The target is the glyoxalase/bleomycin resistance protein/dioxygenase from Nitrososphaera viennensis.

Target sequence: MSTKIFVNLPVKDLKKTMEFFGNLGFGFNPMFTDENAACMVISEDIYAMLLTEKFFKSFIPGREICDSSKSTESLVALSLESRAKVDEMIKKAVAAGGSEYREAQDYGWMYGRAFQDINGHIWKPFYADMDSAPEEMKKGSKATAGNLKKKKRVFQTFKYPDHPALAAASSFQLAMVLCDEEEDDAGAQACPLPLIPVTTSLMP

Starting nanobody, numbered sequentially along the chain: EVQLVESGGGLVQAGGSLRLSCAASGSTFSIIGMGWYRQAPGKQRVVVASIDKFGNTDYSNSVKGRFTISRDNAKNTVYLQMNSLKPEDTAVYYCWLLQFGGKRYWGQGTQVTVSS

Backbone model:
């Protein structure tokens, strides 16, 4: 049995939000969509559930929805097939009423941008060319401490856990944060990364 | 307002085939998808099949491999090809259309009767 992922996001206006993501090229599964929730298909086994705020609140008694205009609880990163596809998604998001969030992050082998949707949620489309990635990141090996200057061990602090879907998500988010915080003392690219596809199945 | 008109129902013997059609008219912009539900005598409506605006299909397990949903985007029409029909397929078949915002419209239904 394989696991699917359904990321639940509260939205202020379901119709306008569906129009926004429809303009980006996302489809919706009609069998799991009604006036309270829309099942947006990201890829096989990967979905976002767009819930009206009232319906979302019904699942979190005693808690409040995060105000995405002022704070951010999570980032949703989307791997795309090319740098051009990243740029295209940003252009479509802005044309649909969203906004670009931060400047592009280009590390040569990895190219990422971000947009804020009409609800304030932050999405990070990116492209990674693993054939061009630094060799240390491709191996994922533990380097000895005595070889630090020859290997940029500082950013190989994570491993895949026994459940690859969770590990891949966690490892990628950590890598993106670490790449943002550090320019290499020698100017070398220090951002780590393997991308592990999330494959799950949750039948209705 | 959206109107849905089904056709193609009728009486058929077990093992036979029928093709249902459903034409949509009215305010048909912003369609997410169309599909079919059925309601057997004394039972609740259940999902049969769906097709989205990109042509992706989904089926209930009871009809998978026997029924095929398709559509003609230029005519806003959806079809249900029903092969290898069984008496258990006897029901009123309802077309539905789903718009952005989650609003769903229903047709009046067409009777399908499969005799053993």
């Amino acid at each position: 049995m394989s696991t699917k992922i359904f990321v639940n996001l509260p939205v202020k206006d379901l119709k306008k939000t569906m129009e926004f993501f429809g303009n980006l090229g996302f489809g919706f599964n009609p069998m799991f969509t009604d006036e309270n929730a829309a099942c947006m298909v990201i890829s096989e086994d990967i979905y976002a559930m767009l819930l009206t705020e009232k319906f979302f609140k019904s699942f979190i008694p005693g808690r409040e929805i995060c105000d995405s205009s002022k704070s951010t609880e999570s980032l949703v990163a989307l791997s795309l097939e090319s740098r051009a596809k990243v740029d295209e998604m940003i252009k479509k998001a802005v044309a649909a009423g969203g906004s670009e969030y931060r400047e592009a992050q280009d590390y040569g082998w990895m190219y990422g941008r971000a947009f804020q949707d009409i609800n304030g949620h932050i999405w990070k489309p990116f492209y990674a060319d693993m054939d061009s990635a630094p060799e240390e990141m491709k191996k994922g090996s533990k380097a000895t401490a005595g070889n630090l200057k020859k290997k940029k061990r500082v950013f190989q602090t994570f491993k895949y856990p026994d459940h690859p879907a969770l590990a891949a998500a966690s490892s990628f988010q950590l890598a993106m944060v670490l790449c943002d915080e550090e320019e290499d003392d020698a100017g070398a690219q220090a951002c780590p990364l393997p991308l592990i596809p999330v494959t799950t199945s949750l039948m209705p | 307002e959206v109107q849905l008109v089904e056709s193609g129902g009728g009486l058929v013997q077990a093992g036979g085939s029928l093709r249902l059609s459903c034409a949509a008219s009215g305010s048909t912009f912003s369609i997410i998808g169309m599909g079919w539900y059925r309601q057997a005598p004394g039972k609740q409506r259940v999902v049969v099949a769906s097709i989205d605006k990109f042509g992706n299909t989904d089926y209930s397990n009871s009809v998978k491999g026997r029924f095929t949903i398709s559509r003609d985007n230029a005519k806003n029409t959806v079809y249900l090809q029903m092969n290898s029909l069984k008496p258990e397929d006897t029901a009123v078949y309802y077309c539905w259309l789903l718009q952005f915002g989650g609003k769903r419209y229903w047709g009046q239904g067409t009777q399908v009767t499969v005799s053993s």

Every structure and every effect on binding described here is a computed prediction, not a measurement.

Is p.Asp52Ile, in the nanobody's CDR2, favourable or unfavourable for binding? It is predicted to be strongly unfavourable. Asp52 rests against the target's Pro30, whereas the isoleucine variant cannot be placed on the target with confidence. A hydrophobic residue might seem a natural partner for proline, but the branched side chain may fit poorly here, or the loop may need aspartate's polarity. The starting design remains the incumbent, the best so far.

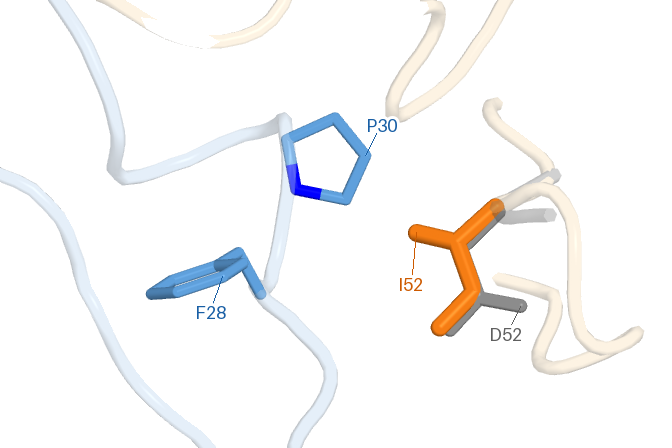
The p.Asp52Ile variant is laid onto the earlier pose near target Phe28 and Pro30, with the old side chain gray, the new one orange and target residues blue. Here and below, any dashes link polar atoms that lie close in one sampled model; the text goes by what most predictions agree on, which may be fewer bonds.

Is the CDR3 variant p.Phe100Glu worth synthesizing if the goal is tighter binding? No, it is predicted to bind worse. Phe100 lies against the target's Met18, Glu19 and Phe28, and with glutamate no reliable binding mode emerges. The mutation probably costs both the ring's hydrophobic contact and some repulsion from Glu19. The incumbent stands.

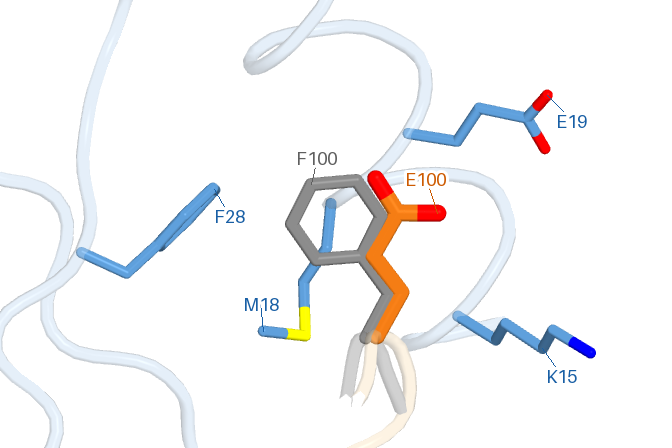
The p.Phe100Glu mutation is shown with target Lys15, Met18, Glu19 and Phe28.

Does p.Ser50Trp, in CDR2, make the nanobody a weaker binder? No, the prediction is for a stronger one. Ser50 contacts only the target's Met31, while tryptophan reaches Pro30 as well. The pose shifts, so that the nanobody's Tyr37 now meets Met31 and its Asp58 no longer does. A broad indole ring suits the nonpolar surfaces of proline and methionine, which plausibly explains the gain. This variant becomes the incumbent.

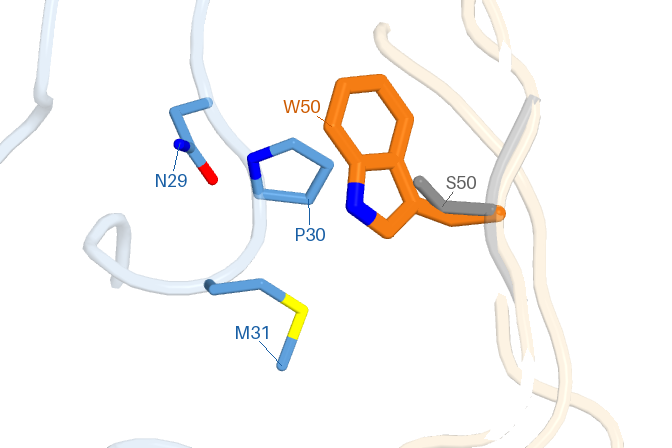
For p.Ser50Trp, the old binder is laid onto the new pose beside target Asn29, Pro30 and Met31.

Does p.Trp50Glu, at the same position, favour or disfavour binding? It heavily disfavours it in the prediction. The indole's contacts with target Pro30 and Met31 give way to a complex too uncertain to interpret. A carboxylate is costly to strip of water, and these nonpolar side chains would offer little in return. Trp50 stays.

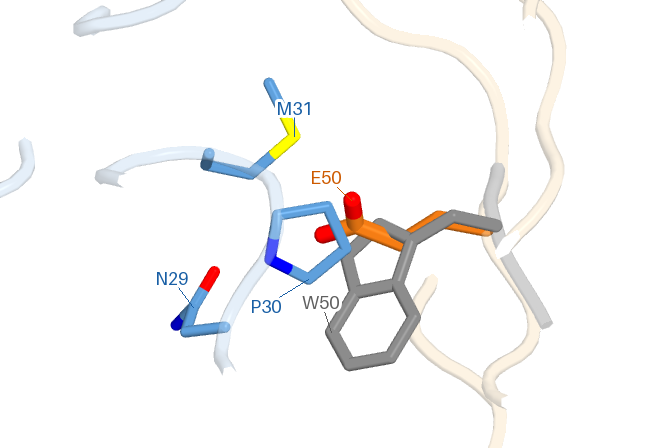
The p.Trp50Glu variant is superposed on the earlier pose, with target Asn29, Pro30 and Met31.

Would p.Trp50Phe be worth making in pursuit of tighter binding? No, it is expected to bind less well than the incumbent. Phenylalanine touches the same target residues, Pro30 and Met31, so the identity of the partners does not explain the loss. Its smaller ring may simply cover them less completely. Tryptophan is retained.

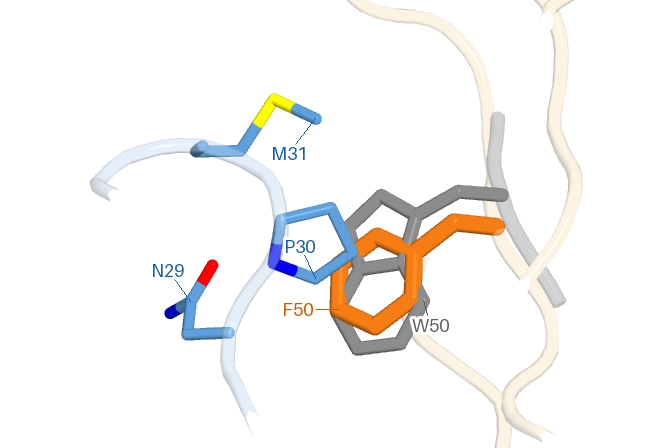
The p.Trp50Phe mutation appears beside target Asn29, Pro30 and Met31.

Might p.Gly101Pro, in CDR3, weaken binding? Yes, the predicted weakening is large. Gly101 only grazes the target's Leu14, Lys15, Met18, Asp34 and Glu35, and the proline variant finds no convincing position on the target. Proline adds bulk and restricts the backbone, and either could disturb a loop that passes so near the surface. The mutation is discarded.

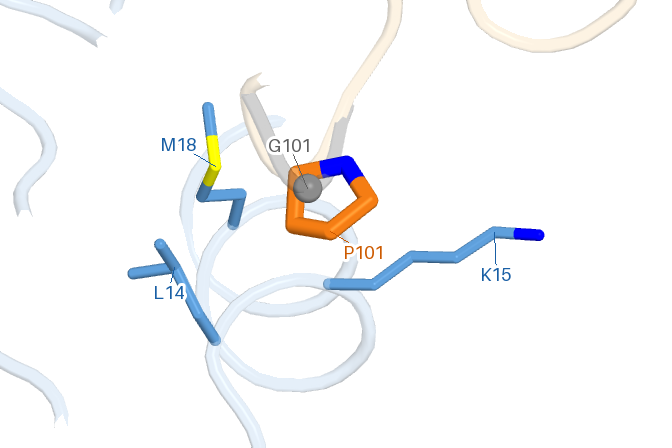
The p.Gly101Pro variant is laid onto the earlier pose near target Leu14, Lys15 and Met18.

Is p.Gly102Ala, one step further along CDR3, favourable or unfavourable? It is computed to be very unfavourable. Gly102 skims the target's Met18, Thr33, Asp34 and Glu35, but with alanine the binding mode becomes uncertain. Since only a methyl group is added, the likely reading is that space is tight or that the loop needs backbone angles that glycine adopts most easily. Gly102 is kept.

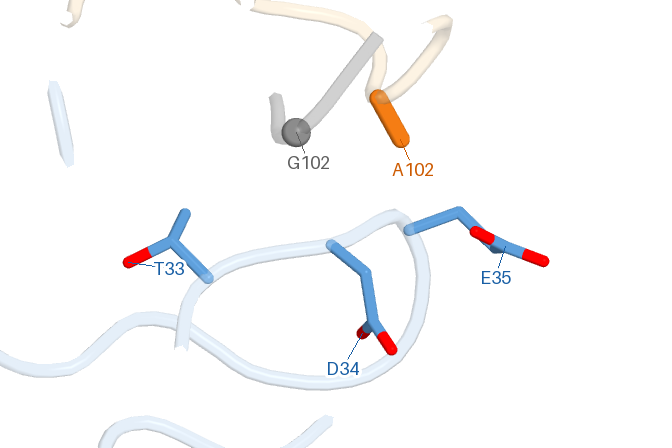
The p.Gly102Ala mutation is shown with target Thr33, Asp34 and Glu35.

If tighter binding is the aim, does the CDR3 variant p.Lys103Ser merit synthesis? No, its predicted binding is far worse. Lys103 makes just a glancing contact with the target's Glu35, yet the serine variant has no dependable placement. So light a contact hardly explains the result, although attraction between lysine and the acidic target residues Asp34 and Glu35 could act at a distance. The incumbent is unchanged.

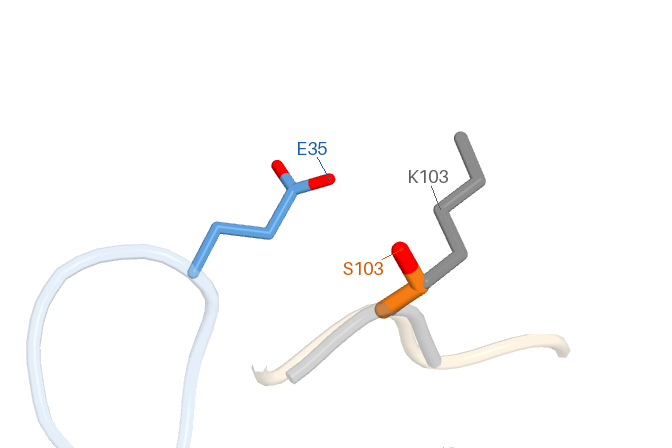
The p.Lys103Ser variant is superposed on the earlier pose beside target Glu35.

Does p.Ser30Val, in CDR1, leave the nanobody a weaker binder? Yes, much weaker according to the prediction. Ser30 merely brushes the target's Glu19, and with valine the complex cannot be modelled confidently. The contacts give no clear cause. A small hydroxyl-bearing residue may suit this charged neighbourhood, or the shape of CDR1, better than a branched hydrocarbon does. Serine stays.

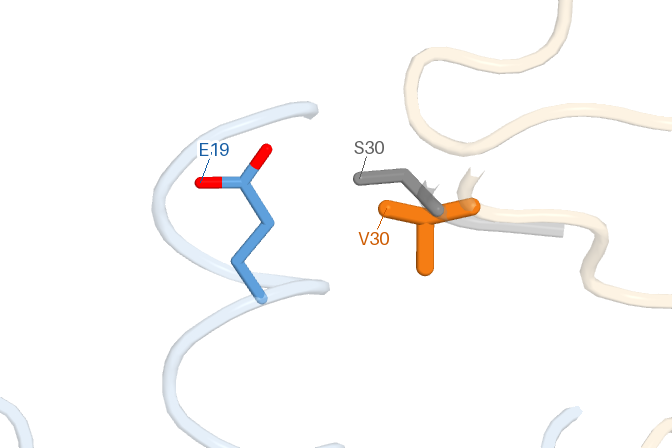
The p.Ser30Val mutation appears with target Glu19.

Is the effect of p.Arg104Ile, in CDR3, favourable or unfavourable? The predicted effect is sharply unfavourable. Arg104 forms hydrogen bonds to the target's backbone at Pro30 and Thr33, while the isoleucine variant yields no trustworthy complex. Isoleucine's side chain cannot donate hydrogen bonds, so the mutation probably removes an anchor on this target loop. It is not carried forward.

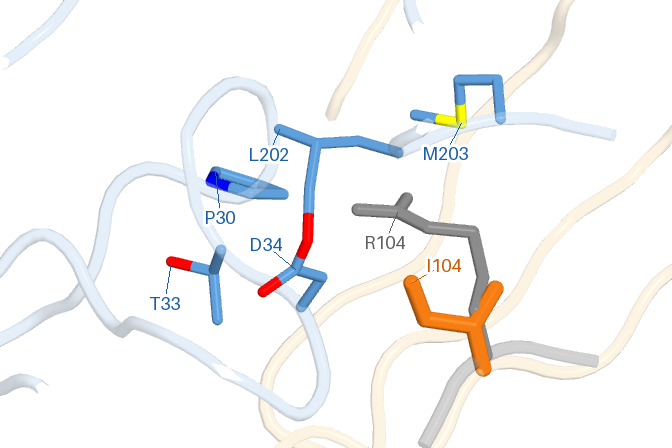
The p.Arg104Ile variant is laid onto the earlier pose among target Pro30, Thr33, Asp34, Leu202 and Met203.

Is p.Gly101Trp, also in CDR3, worth synthesizing for higher affinity? No, the computed affinity is much lower. Glycine's faint contacts around target Leu14, Lys15 and Met18 are not replaced by any credible binding mode. As with proline in the earlier trial, the site seems to lack the room or the backbone freedom for the substitution. A light contact need not mean an empty pocket. The incumbent holds.

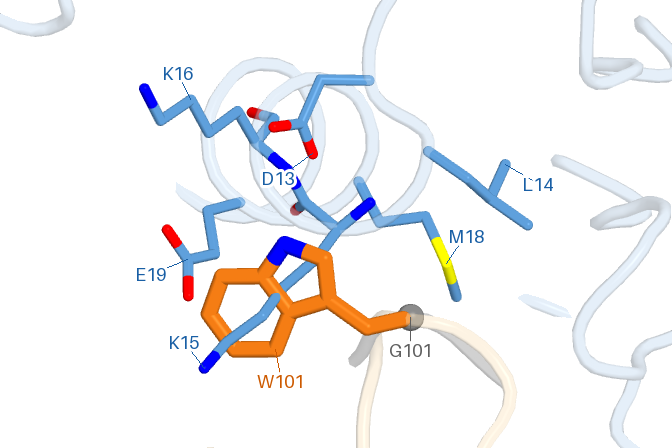
The p.Gly101Trp variant is superposed on the earlier pose near target Leu14, Lys15, Met18 and Glu19.

Would p.Trp50Met, in CDR2, make for a weaker binder? Yes, it is modelled as weaker. Methionine still lies against target Pro30 and Met31, although the pose shifts. Taken with the phenylalanine trial, this suggests that hydrophobicity maintains the contact, while tryptophan's large, rigid face makes the most of it. Trp50 remains.

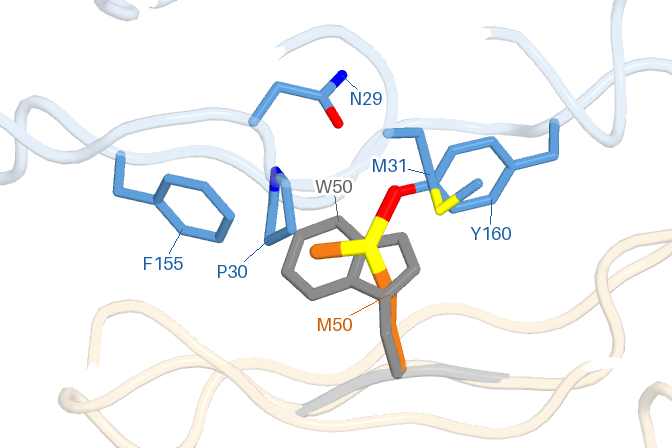
For p.Trp50Met, the old binder is laid onto the new pose with target Asn29, Pro30, Met31, Phe155 and Tyr160.

Is p.Phe100Tyr, in CDR3, favourable or unfavourable for binding? It is predicted to be favourable. Tyrosine keeps phenylalanine's target partners, Met18, Glu19 and Phe28, so no new partner accounts for the gain. The ring preserves the hydrophobic contact that glutamate could not supply, and the hydroxyl may suit the polar edge of the patch, though no hydrogen bond is identified. This variant, carrying Trp50 and Tyr100, becomes the incumbent.

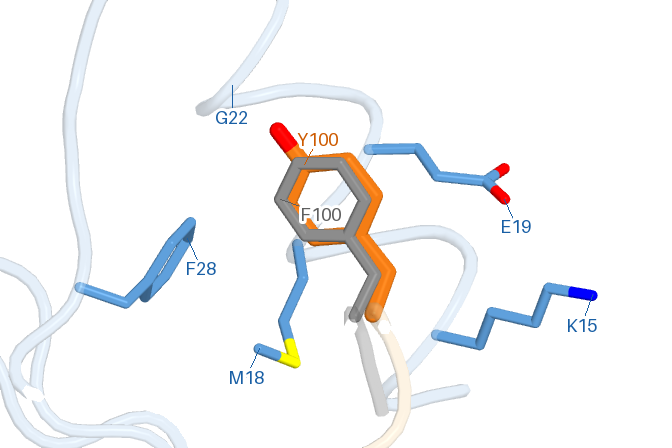
The p.Phe100Tyr mutation is shown with target Lys15, Met18, Glu19, Gly22 and Phe28.

Would the CDR3 variant p.Arg104Thr repay synthesis as a route to tighter binding? No, it is expected to bind far worse. Arginine's hydrogen bonds to the backbone of target Pro30 and Thr33 give way to an unresolved binding mode. Threonine can donate a hydrogen bond, but it is short and uncharged. Together with the isoleucine trial, this points to a need for arginine's reach and guanidinium group. Arg104 is kept.

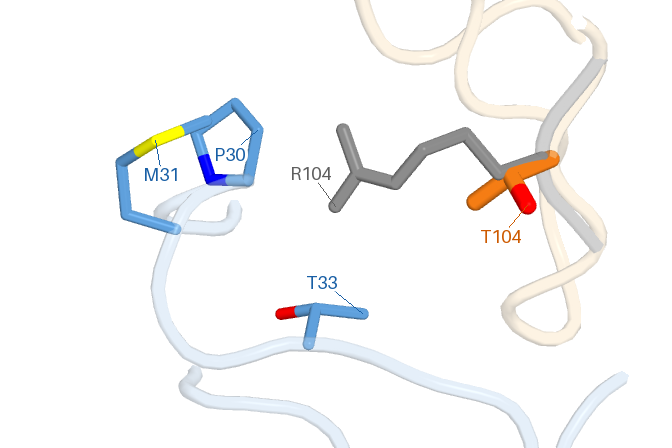
The p.Arg104Thr variant is laid onto the earlier pose beside target Pro30, Met31 and Thr33.

Is the nanobody a weaker binder with p.Ile32Val in CDR1? No, it is predicted to be stronger. In the incumbent, Ile32 rests on the target's Met18. With valine the pose shifts, and the residue meets the target's Phe28 instead. Shortening the side chain by a carbon keeps it hydrophobic and may let the surfaces settle together more comfortably. This variant becomes the incumbent, with Val32 joining Trp50 and Tyr100.

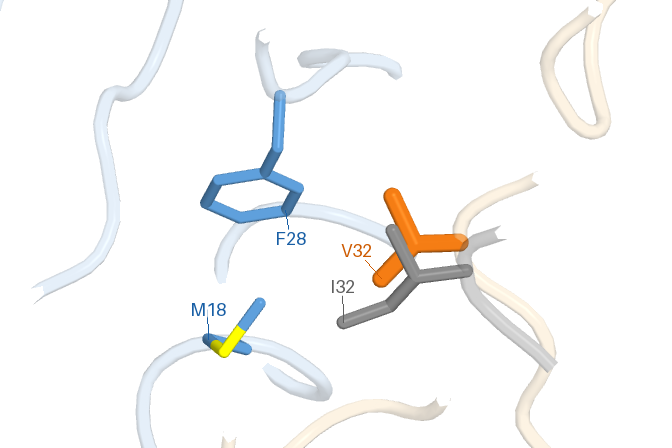
The p.Ile32Val mutation appears with target Met18 and Phe28.

Does p.Gly101Glu, in CDR3, favour or disfavour binding? The prediction is that it strongly disfavours it. Where glycine lightly touches target Leu14, Lys15, Met18, Asp34 and Glu35, glutamate makes a firmer contact with Lys15. Meeting an opposite charge is evidently not enough. Proline, tryptophan and glutamate differ greatly in chemistry and all fare badly, which suggests that glycine's small size or flexibility is what matters. The incumbent is retained.

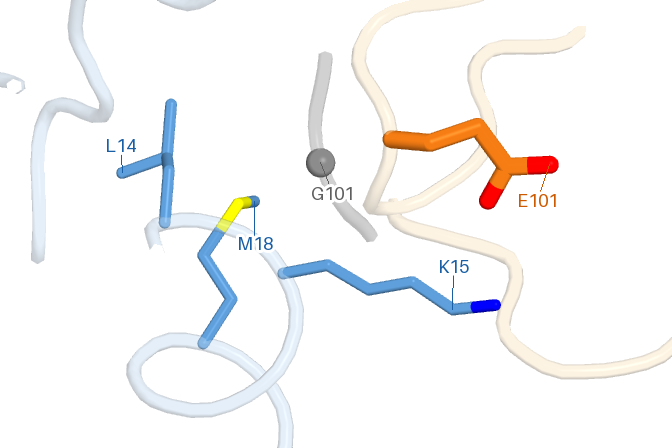
The p.Gly101Glu mutation is shown with target Leu14, Lys15 and Met18.

The best design overall carries p.Ile32Val, p.Ser50Trp and p.Phe100Tyr. It is predicted to bind far better than the starting nanobody, with moderate confidence in the modelled interface.

Final sequence: EVQLVESGGGLVQAGGSLRLSCAASGSTFSIVGMGWYRQAPGKQRVVVAWIDKFGNTDYSNSVKGRFTISRDNAKNTVYLQMNSLKPEDTAVYYCWLLQYGGKRYWGQGTQVTVSS

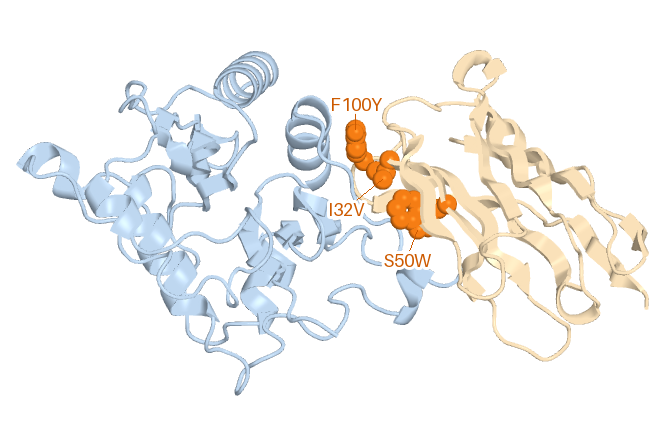
The whole final complex shows the target in pale blue and the binder in pale orange, with side chains that differ from the start as orange spheres.

Against this target, the predictions favour a binder that covers the loop from Gly25 to Thr33 and the neighbouring helix at Met18 and Glu19. They prefer a large aromatic side chain at nanobody position 50, with tryptophan the best tried, over target Pro30 and Met31. They also prefer an aromatic ring at position 100, especially tyrosine, against target Met18, Glu19 and Phe28, and a compact hydrophobic valine at position 32 against Phe28. The nanobody's Arg104 supplies the polar anchor, bonding to the target backbone at Pro30, Thr33 and, in the final model, Ser201.

Other nanobody contacts are untested by mutation. Val47 meets target Met31, Trp96 and Leu98 meet Pro30, and Phe54 lies along Gly25, Phe26 and Gly27. Framework residues Arg45 and Trp106 reach the target's Pro204, with Trp106 also touching Met203.

The predictions argue against acidic residues at nanobody positions 50 and 100, short replacements for Arg104, and added side chains at Gly101 or Gly102. They also favour keeping the nanobody's Ser30, Asp52 and Lys103, each on the evidence of a single substitution. Even residues that scarcely contact the target can matter greatly to predicted binding.